A nanobody against an ApaG domain from Opitutae

The surface covered by this nanobody lay across several strands and adjoining loops of an ApaG domain from Opitutae, mixing aromatic, aliphatic and charged side chains. All structures and outcomes described here were computed, and none was tested experimentally.

Target sequence: MDEQGARSKPSPEGLFVTLDDLKYSYNPIHAPADKPHLFAYHLTIHNHAETSVTILARKWILEYEDGKMDVFEGDKVIGRTPELTPGQSFSYTSFHLVPGNAHARGAFHGVDAEGALFSVVIPEFKMTIPGDAACN

Starting nanobody: QVKLEESGGGLVQAGGSLRLSCAASGSTSGIKNVGWFRQAPGKEREFVADIIVLIGVTYYADSVKGRFTIYRDNYKNTVYLQMNSLKPEDTAVYYCNAQTSSGGTDYWGQGTQVTVSS

Co-folded model of the target and the binder:
């Protein structure tokens, strides 16, 4: 990975994220005028490691077809900082609003049982506006 | 730029009900989720409930699940917390919180006191 930030802090072995579902809807009435396309995603954070972890924050990068990017960072995951003991999982649904087709990358940030900070990568996914939904 | 105004707190008997309101104003189109946190004296602030506003998905702390319901009124930019079967342990200052879909700080209300007497 070319620039910076890639693999800056390894996660505990066995901690990983899955994208469980991705659904499109069009919401020009309640979404910002320039970002009417909604992609709802369902993620699960799996702790198959032997130590507990606490998820504290997330970062998203949305890259569009013209090369522009939106970056989102923030504390907590849906207002929570879940602690995952060995074998536990945490699932949630949220969304991205986009002006057009996009490629999503992201990570969660947390602290392990020894207090060390880590990042765990979210599987990259494409948000492609369906052809029939694009019949504006 | 987002302003949150809480209301609906007060004194109620155990087993009773209250409805808290969080009215949002300002640049509200970027709000991703609105939720409630509470803080009792001498304790850490804890998560209560959250709603992802555009998709209607809700999340609850285990301690309130089944008793509290969060829902929204998009026409008024208001999120409600219906609190039923209240217990003395629910006594706290309740804070509304809003998170945006773009990078930025959380917005917090000033809090509203809920007191549940036995």
């Amino acid at each position: 990975m070319d620039e910076q930030g890639a693999r800056s802090k390894p996660s505990p072995e066995g901690l990983f994220v899955t994208l469980d579902d991705l659904k499109y809807s069009y919401n020009p009435i309640h979404a910002p005028a320039d970002k009417p396309h909604l992609f709802a995603y369902h993620l699960t954070i799996h702790n198959h490691a032997e130590t507990s972890v606490t998820i504290l924050a997330r970062k998203w990068i949305l890259e569009y077809e013209d090369g522009k990017m939106d970056v989102f960072e923030g504390d907590k995951v849906i207002g929570r900082t879940p602690e995952l003991t060995p074998g536990q999982s945490f699932s949630y649904t949220s969304f991205h609003l986009v002006p057009g087709n996009a490629h999503a990358r992201g990570a969660f940030h947390g602290v392990d049982a020894e207090g060390a900070l880590f990042s765990v990568v979210i599987p990259e996914f494409k948000m492609t506006i369906p052809g029939d939904a694009a019949c504006n | 730029q987002v302003k949150l105004e809480e209301s609906g707190g007060g004194l109620v008997q155990a087993g009773g009900s209250l409805r808290l309101s969080c009215a949002a104003s300002g640049s509200t189109s970027g709000i991703k989720n609105v939720g409630w946190f509470r803080q009792a004296p001498g304790k850490e602030r804890e998560f209560v409930a959250d709603i992802i506003v555009l998709i209607g998905v809700t999340y609850y702390a285990d301690s309130v699940k089944g008793r509290f319901t969060i829902y929204r009124d998009n026409y008024k930019n208001t999120v409600y917390l219906q609190m039923n079967s209240l217990k003395p342990e629910d006594t706290a200052v309740y804070y509304c919180n809003a998170q945006t879909s773009s990078g930025g700080t959380d917005y917090w209300g000033q809090g509203t006191q809920v007191t549940v007497s036995s």

Residues are numbered sequentially along each chain, without an antibody numbering scheme. Each step was made on the best design so far and compared with it.

The first step was Gly30Arg, at a binder CDR1 position with no steady target contact. The predicted verdict was an equivalent binder. Arginine found no lasting partner either, and the starting design stayed.

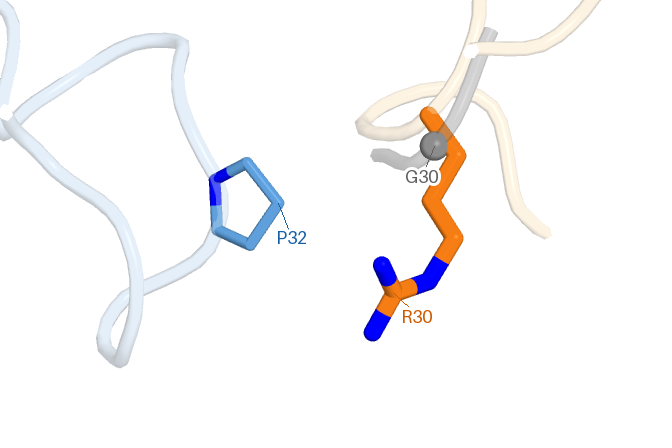
Gly30Arg near target Pro32, with the old side chain gray, the new one orange and target residues blue. Throughout, dashed lines are the polar contacts of just the one model drawn; a bond that most other predictions lack is treated as absent in the text.

The next step paired Lys32Leu with Gln99Glu. Binder Lys32 packed on target Phe95 and hydrogen-bonded to its backbone, despite lying near the like-charged Arg58. Gln99, in CDR3, grazed target Asp75, Lys76 and Gly79. The outcome was a predicted loss of binding, and the pair was dropped. No reliable pose emerged. Leucine cannot donate a side-chain hydrogen bond, which may have mattered.

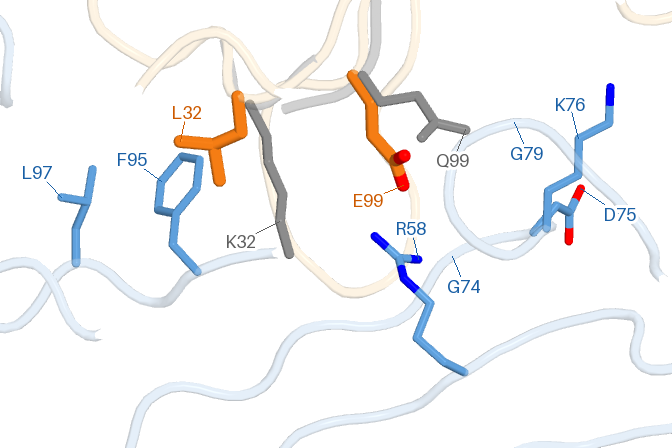
Lys32Leu and Gln99Glu laid onto the earlier pose, with target Arg58, Lys76 and Phe95.

Lys32Tyr and Gln99Ser then replaced the same two residues. In the model, they appeared neutral and were not kept. The binder shifted: Tyr32 packed on target Leu38, Phe95 and Leu97 and hydrogen-bonded to the His30 backbone, while Ser99 brushed Phe95. Binder Asp50 gained a hydrogen bond to target Thr93, and binder Val57 reached target Lys23. The new arrangement apparently offered about as much as the old.

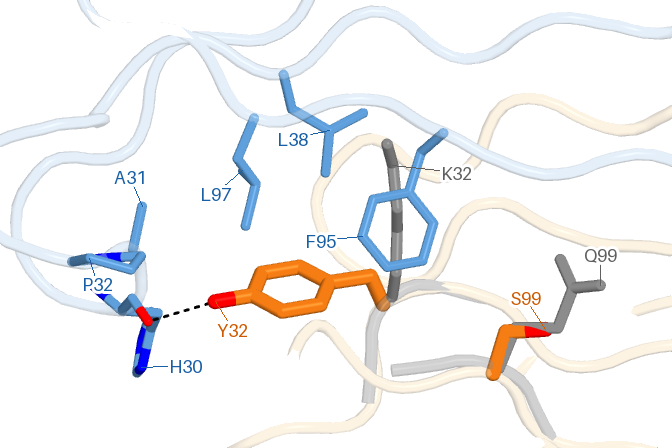
Lys32Tyr and Gln99Ser near target His30, Leu38 and Phe95, with the old binder laid onto the new pose.

Tyr59Ile altered a CDR2 residue that packed on target Ile78 and Tyr92 and hydrogen-bonded to the Thr93 backbone. It amounted to a large downgrade in predicted binding and was discarded. The binder could not be placed with confidence. Isoleucine is hydrophobic, but probably could not replace the reach of the ring and its hydroxyl.

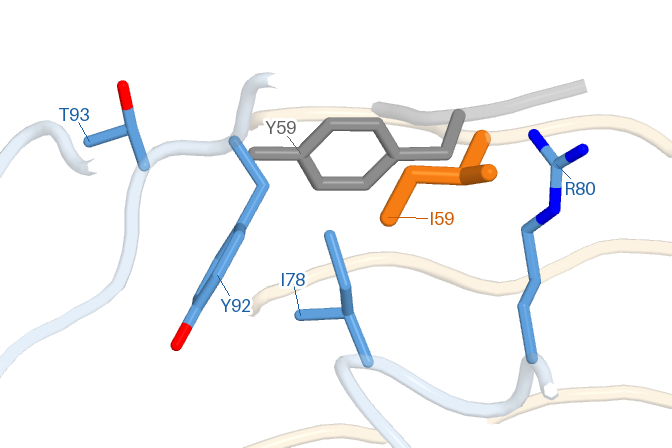
Tyr59Ile with target Ile78, Tyr92 and Thr93.

Lys32Pro, Gly103Asp and Gly104Pro came together. Besides the lysine on target Phe95, they replaced CDR3 glycines that lightly touched the target, Gly103 at Phe72 and Glu73, and Gly104 at Glu73. The computed verdict was a severely impaired binder, with no dependable pose, and it was set aside. The prolines may have distorted the loops, or aspartate may have repelled Glu73.

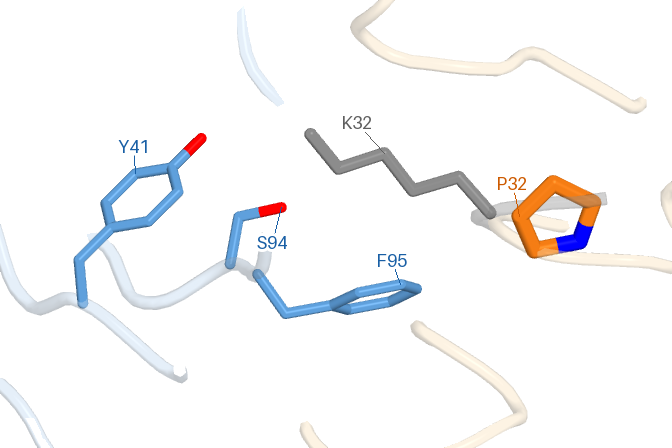
Lys32Pro laid onto the earlier pose, with target Ser94 and Phe95.

Another step combined Lys32Asn, Tyr59Ile and Ser101Trp, changing the binder's contacts with target Phe95 and Tyr92 and a serine that skimmed Phe72. The outcome was a large predicted loss, and none was retained. Placement was again uncertain. Tyr59Ile had done comparable harm alone, so little could be learned about its companions.

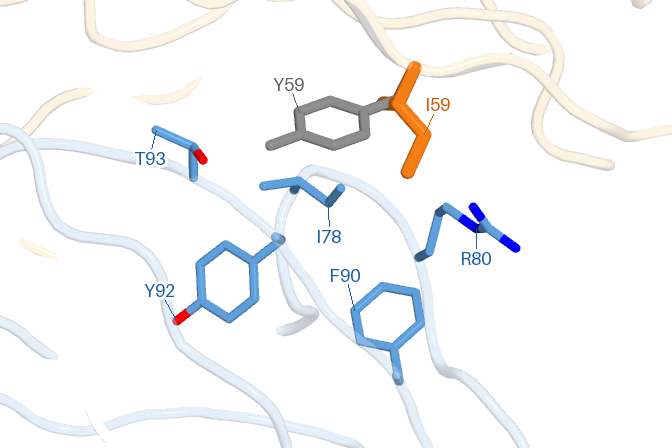
Tyr59Ile laid onto the earlier pose, with target Ile78, Tyr92 and Thr93.

Ile52Gln and Tyr59Thr replaced the CDR2 side chains resting on target Phe95 and on Ile78 and Tyr92, respectively. They appeared to compromise modelled binding severely and were dropped. No convincing pose remained. Both put polar groups against hydrophobic partners, and threonine's hydroxyl probably sat too near its own backbone to substitute for tyrosine's.

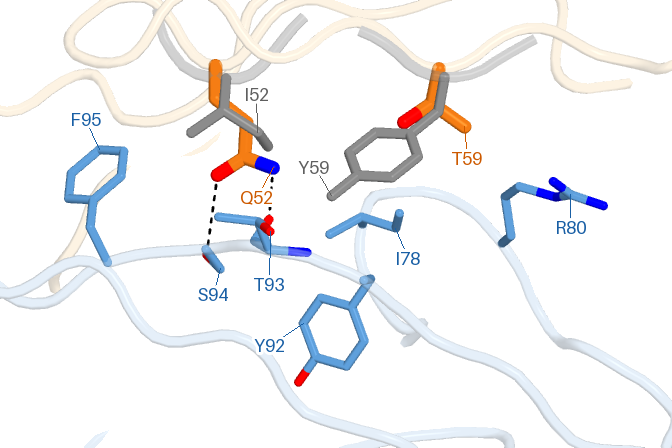
Ile52Gln and Tyr59Thr with target Ile78, Tyr92 and Phe95.

Gln99Arg changed only the glutamine lying lightly against target Asp75, Lys76 and Gly79. This was a steep predicted downgrade, so glutamine stayed. The model settled on no clear pose. A long cation may have been unwelcome near target Lys76 and Arg58, particularly with binder Lys32 already close to that arginine.

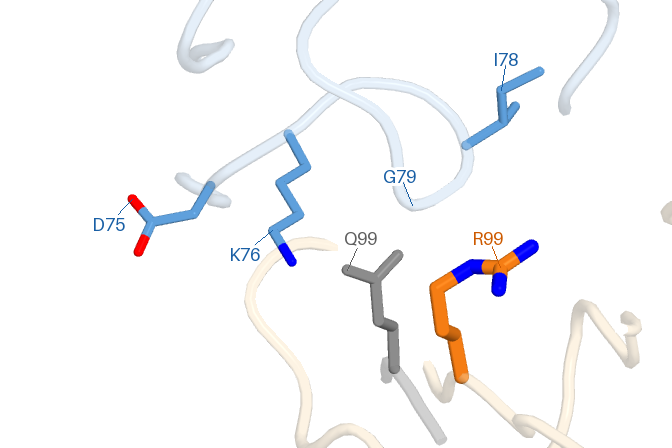
Gln99Arg with target Asp75, Lys76 and Gly79.

Ile52Leu, Gln99Glu and Ser102Thr followed, changing the isoleucine on target Phe95, the same glutamine, and a serine at the edge of target Phe72. The predicted verdict was an improved binder, which became the best design so far. In a shifted pose, Leu52 still packed on Phe95, Thr102 brushed Phe72, and Glu99 formed a salt bridge with target Arg58. That pairing plausibly helped, although it was not isolated, and Gln99Glu had earlier fared worse alongside Lys32Leu.

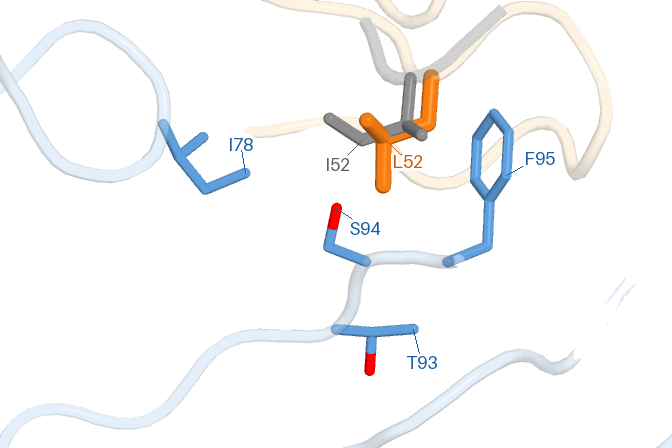
Ile52Leu with target Ser94 and Phe95.

Thr102Ser reversed one of those substitutions, at the light contact with target Phe72. The outcome was no real change in predicted binding, and threonine stayed. Serine made the same glancing contact, suggesting that the preceding gain came from positions 52 or 99, or both.

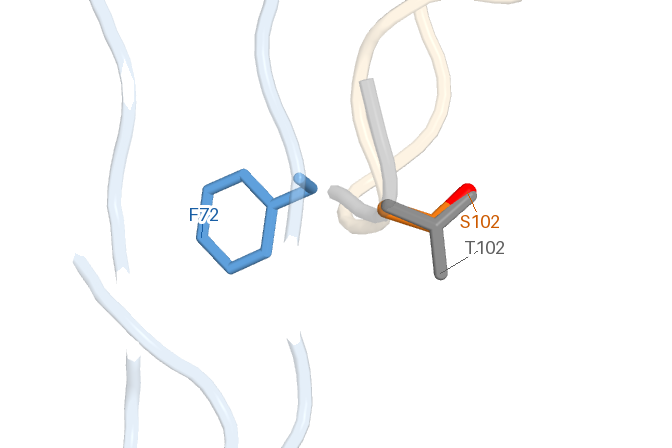
Thr102Ser beside target Phe72.

Leu54Ala and Ile55Thr were made in CDR2. Both original residues packed on target Leu38 and Phe95, and Leu54 also reached His30 and Leu97. The pair appeared to compromise predicted binding heavily and was discarded. No trustworthy pose was found, probably because smaller or more polar side chains covered this hydrophobic patch poorly.

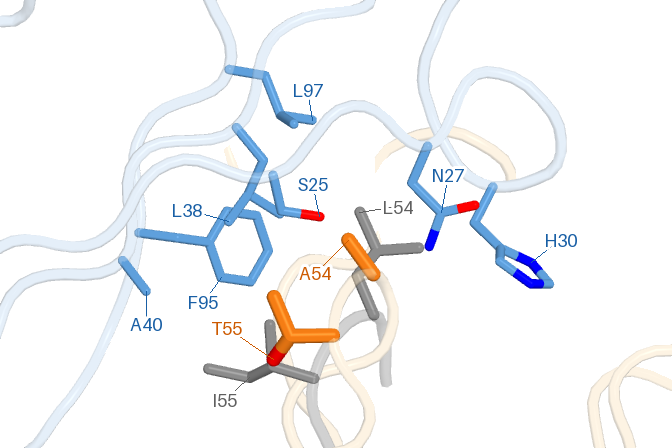
Leu54Ala and Ile55Thr with target His30, Leu38, Phe95 and Leu97.

Leu54Gln, Thr102Ser and Gly103Pro changed that leucine again, along with the light CDR3 contacts at target Phe72 and Glu73. They represented a large computed downgrade and were not kept. Gln54 retained leucine's packing partners and added hydrogen bonds to target Asn27 and the His30 backbone. Ser102 still brushed Phe72, while Pro103 lost steady contact. Since Thr102Ser was neutral alone, the likely costs were a polar amide on a hydrophobic patch or a stiffened loop.

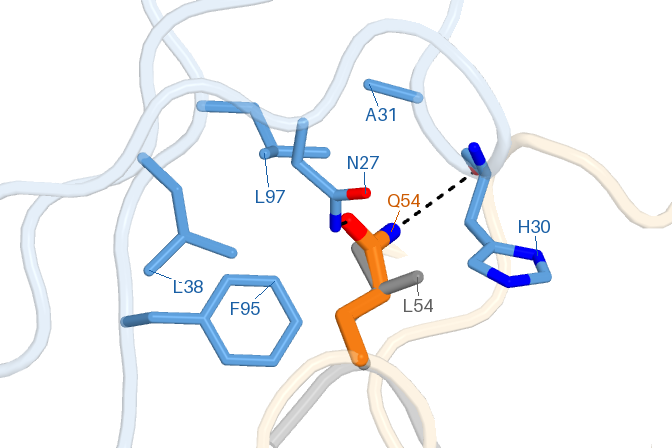
Leu54Gln with target Asn27, His30, Leu38 and Phe95.

Lys32Tyr, Tyr59Ser and Gly104Asn came next. Binder Lys32 now packed on target Phe95 and hydrogen-bonded to Ser94, Tyr59 held its original contacts, and Gly104 shared a backbone hydrogen bond with target Glu73. The predicted verdict was a greatly impaired binder, which could not be confidently positioned and was dropped. Losing Tyr59 was a plausible cause, as every variant lacking it had fared similarly.

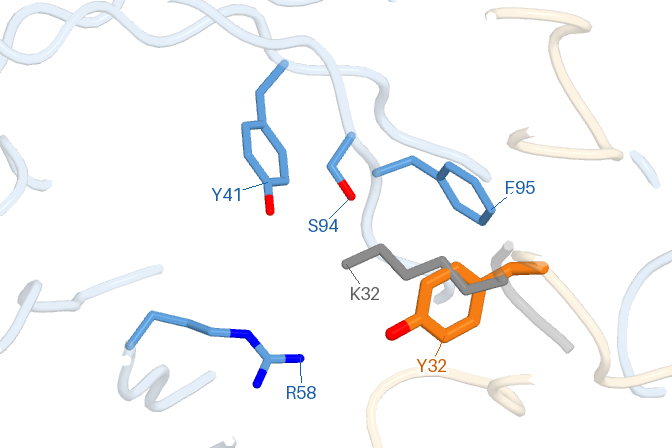
Lys32Tyr with target Arg58, Ser94 and Phe95.

Gly30Arg was then paired with Gly104Phe. Binder Gly30 now grazed target Pro32, while Gly104 made its backbone bond to Glu73. The outcome was a gain in predicted binding, and both were carried forward. Arg30 packed on target Pro32 and formed a salt bridge with Asp34. Phe104 traded the backbone bond for packing on target Phe72, a natural aromatic partner. Either could have helped, since arginine's earlier neutral result came in a different pose.

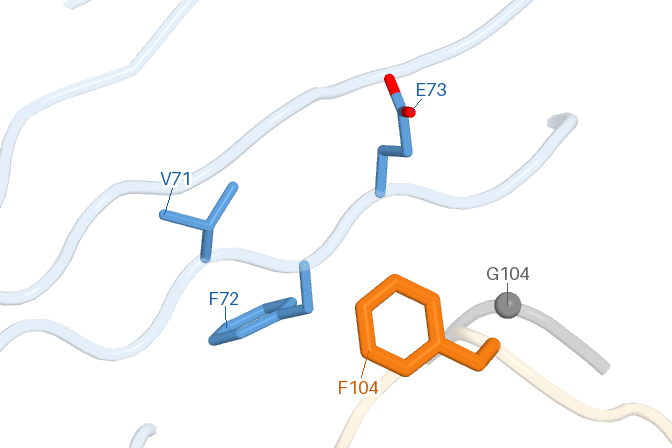
Gly104Phe with target Phe72 and Glu73.

Asn33Asp changed a CDR1 residue with no steady target contact. It appeared to boost modelled binding and was retained. Aspartate made no lasting contact either, and binder Lys32 lost its hydrogen bond to target Ser94. The contacts did not explain the gain.

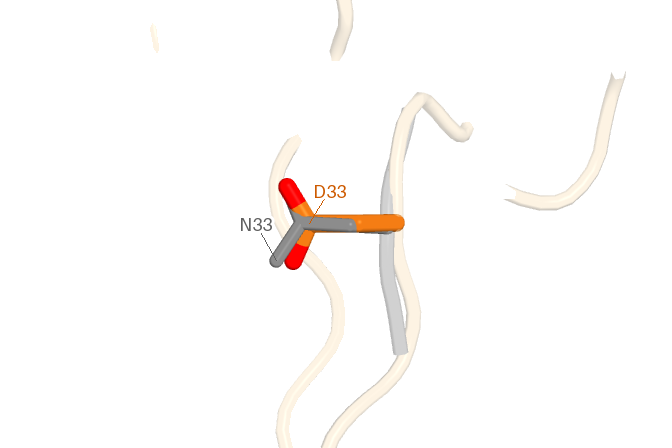
Asn33Asp, with no target residue close enough to be drawn.

Thr100Leu, Gly103Ser and Asp106Glu all lay in CDR3, and among the old residues only Gly103 touched the target, lightly, at Phe72 and Glu73. The set was a predicted upgrade and was kept. Ser103 made the same light contacts, and Leu100 and Glu106 made no steady ones. Elsewhere, binder Thr102 packed on target Asp70, and binder Arg30 came near the like-charged target Lys35. A subtle loop adjustment was possible, but no single substitution could be credited.

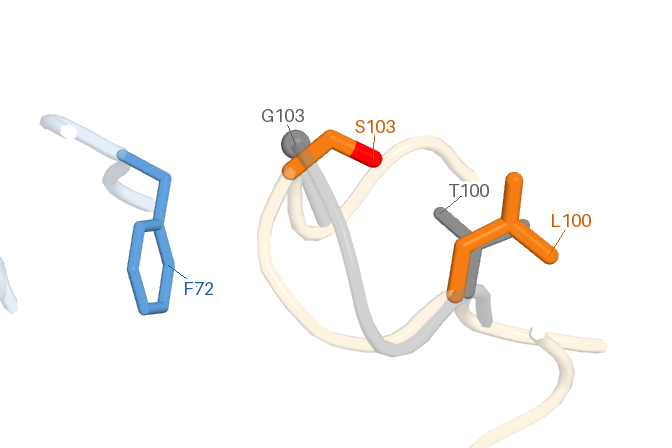
Gly103Ser and Thr100Leu near target Phe72.

That design was the best overall, with a confidently modelled interface and far better predicted binding than the start. It carried Gly30Arg, Asn33Asp, Ile52Leu, Gln99Glu, Thr100Leu, Ser102Thr, Gly103Ser, Gly104Phe and Asp106Glu.

Final nanobody: QVKLEESGGGLVQAGGSLRLSCAASGSTSRIKDVGWFRQAPGKEREFVADILVLIGVTYYADSVKGRFTIYRDNYKNTVYLQMNSLKPEDTAVYYCNAELSTSFTEYWGQGTQVTVSS

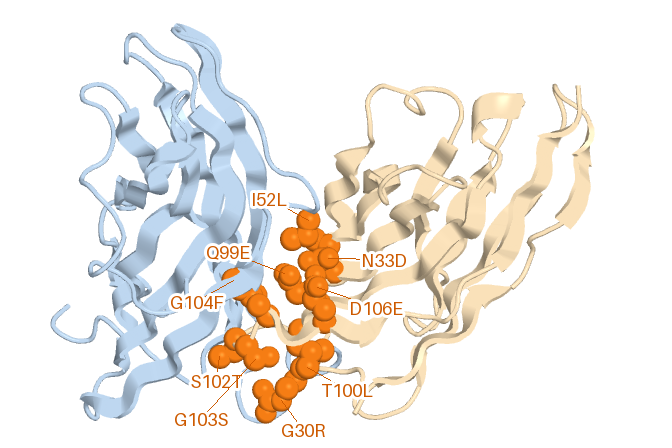
The final complex, with the target pale blue, the binder pale orange and side chains that differ from the start as orange spheres.

The predictions favored a hydrophobic CDR2, with binder Leu52, Leu54 and Ile55 covering the target patch around Leu38, Phe95 and Leu97. They most clearly favored tyrosine at binder position 59, packing on target Ile78 and Tyr92 and bonding to the Thr93 backbone. Around this core, the best design placed Glu99 against target Arg58, Arg30 against target Asp34, and aromatic Phe104 on target Arg58, Trp60 and Phe72, though these arrived in combinations. Binder Lys32 remained on Phe95, aspartate was preferred at 33, and serine or threonine served at 102. The predictions argued against replacing Tyr59 or putting arginine at 99 and, less directly, against small or polar residues in the hydrophobic cluster and prolines at 32, 103 or 104.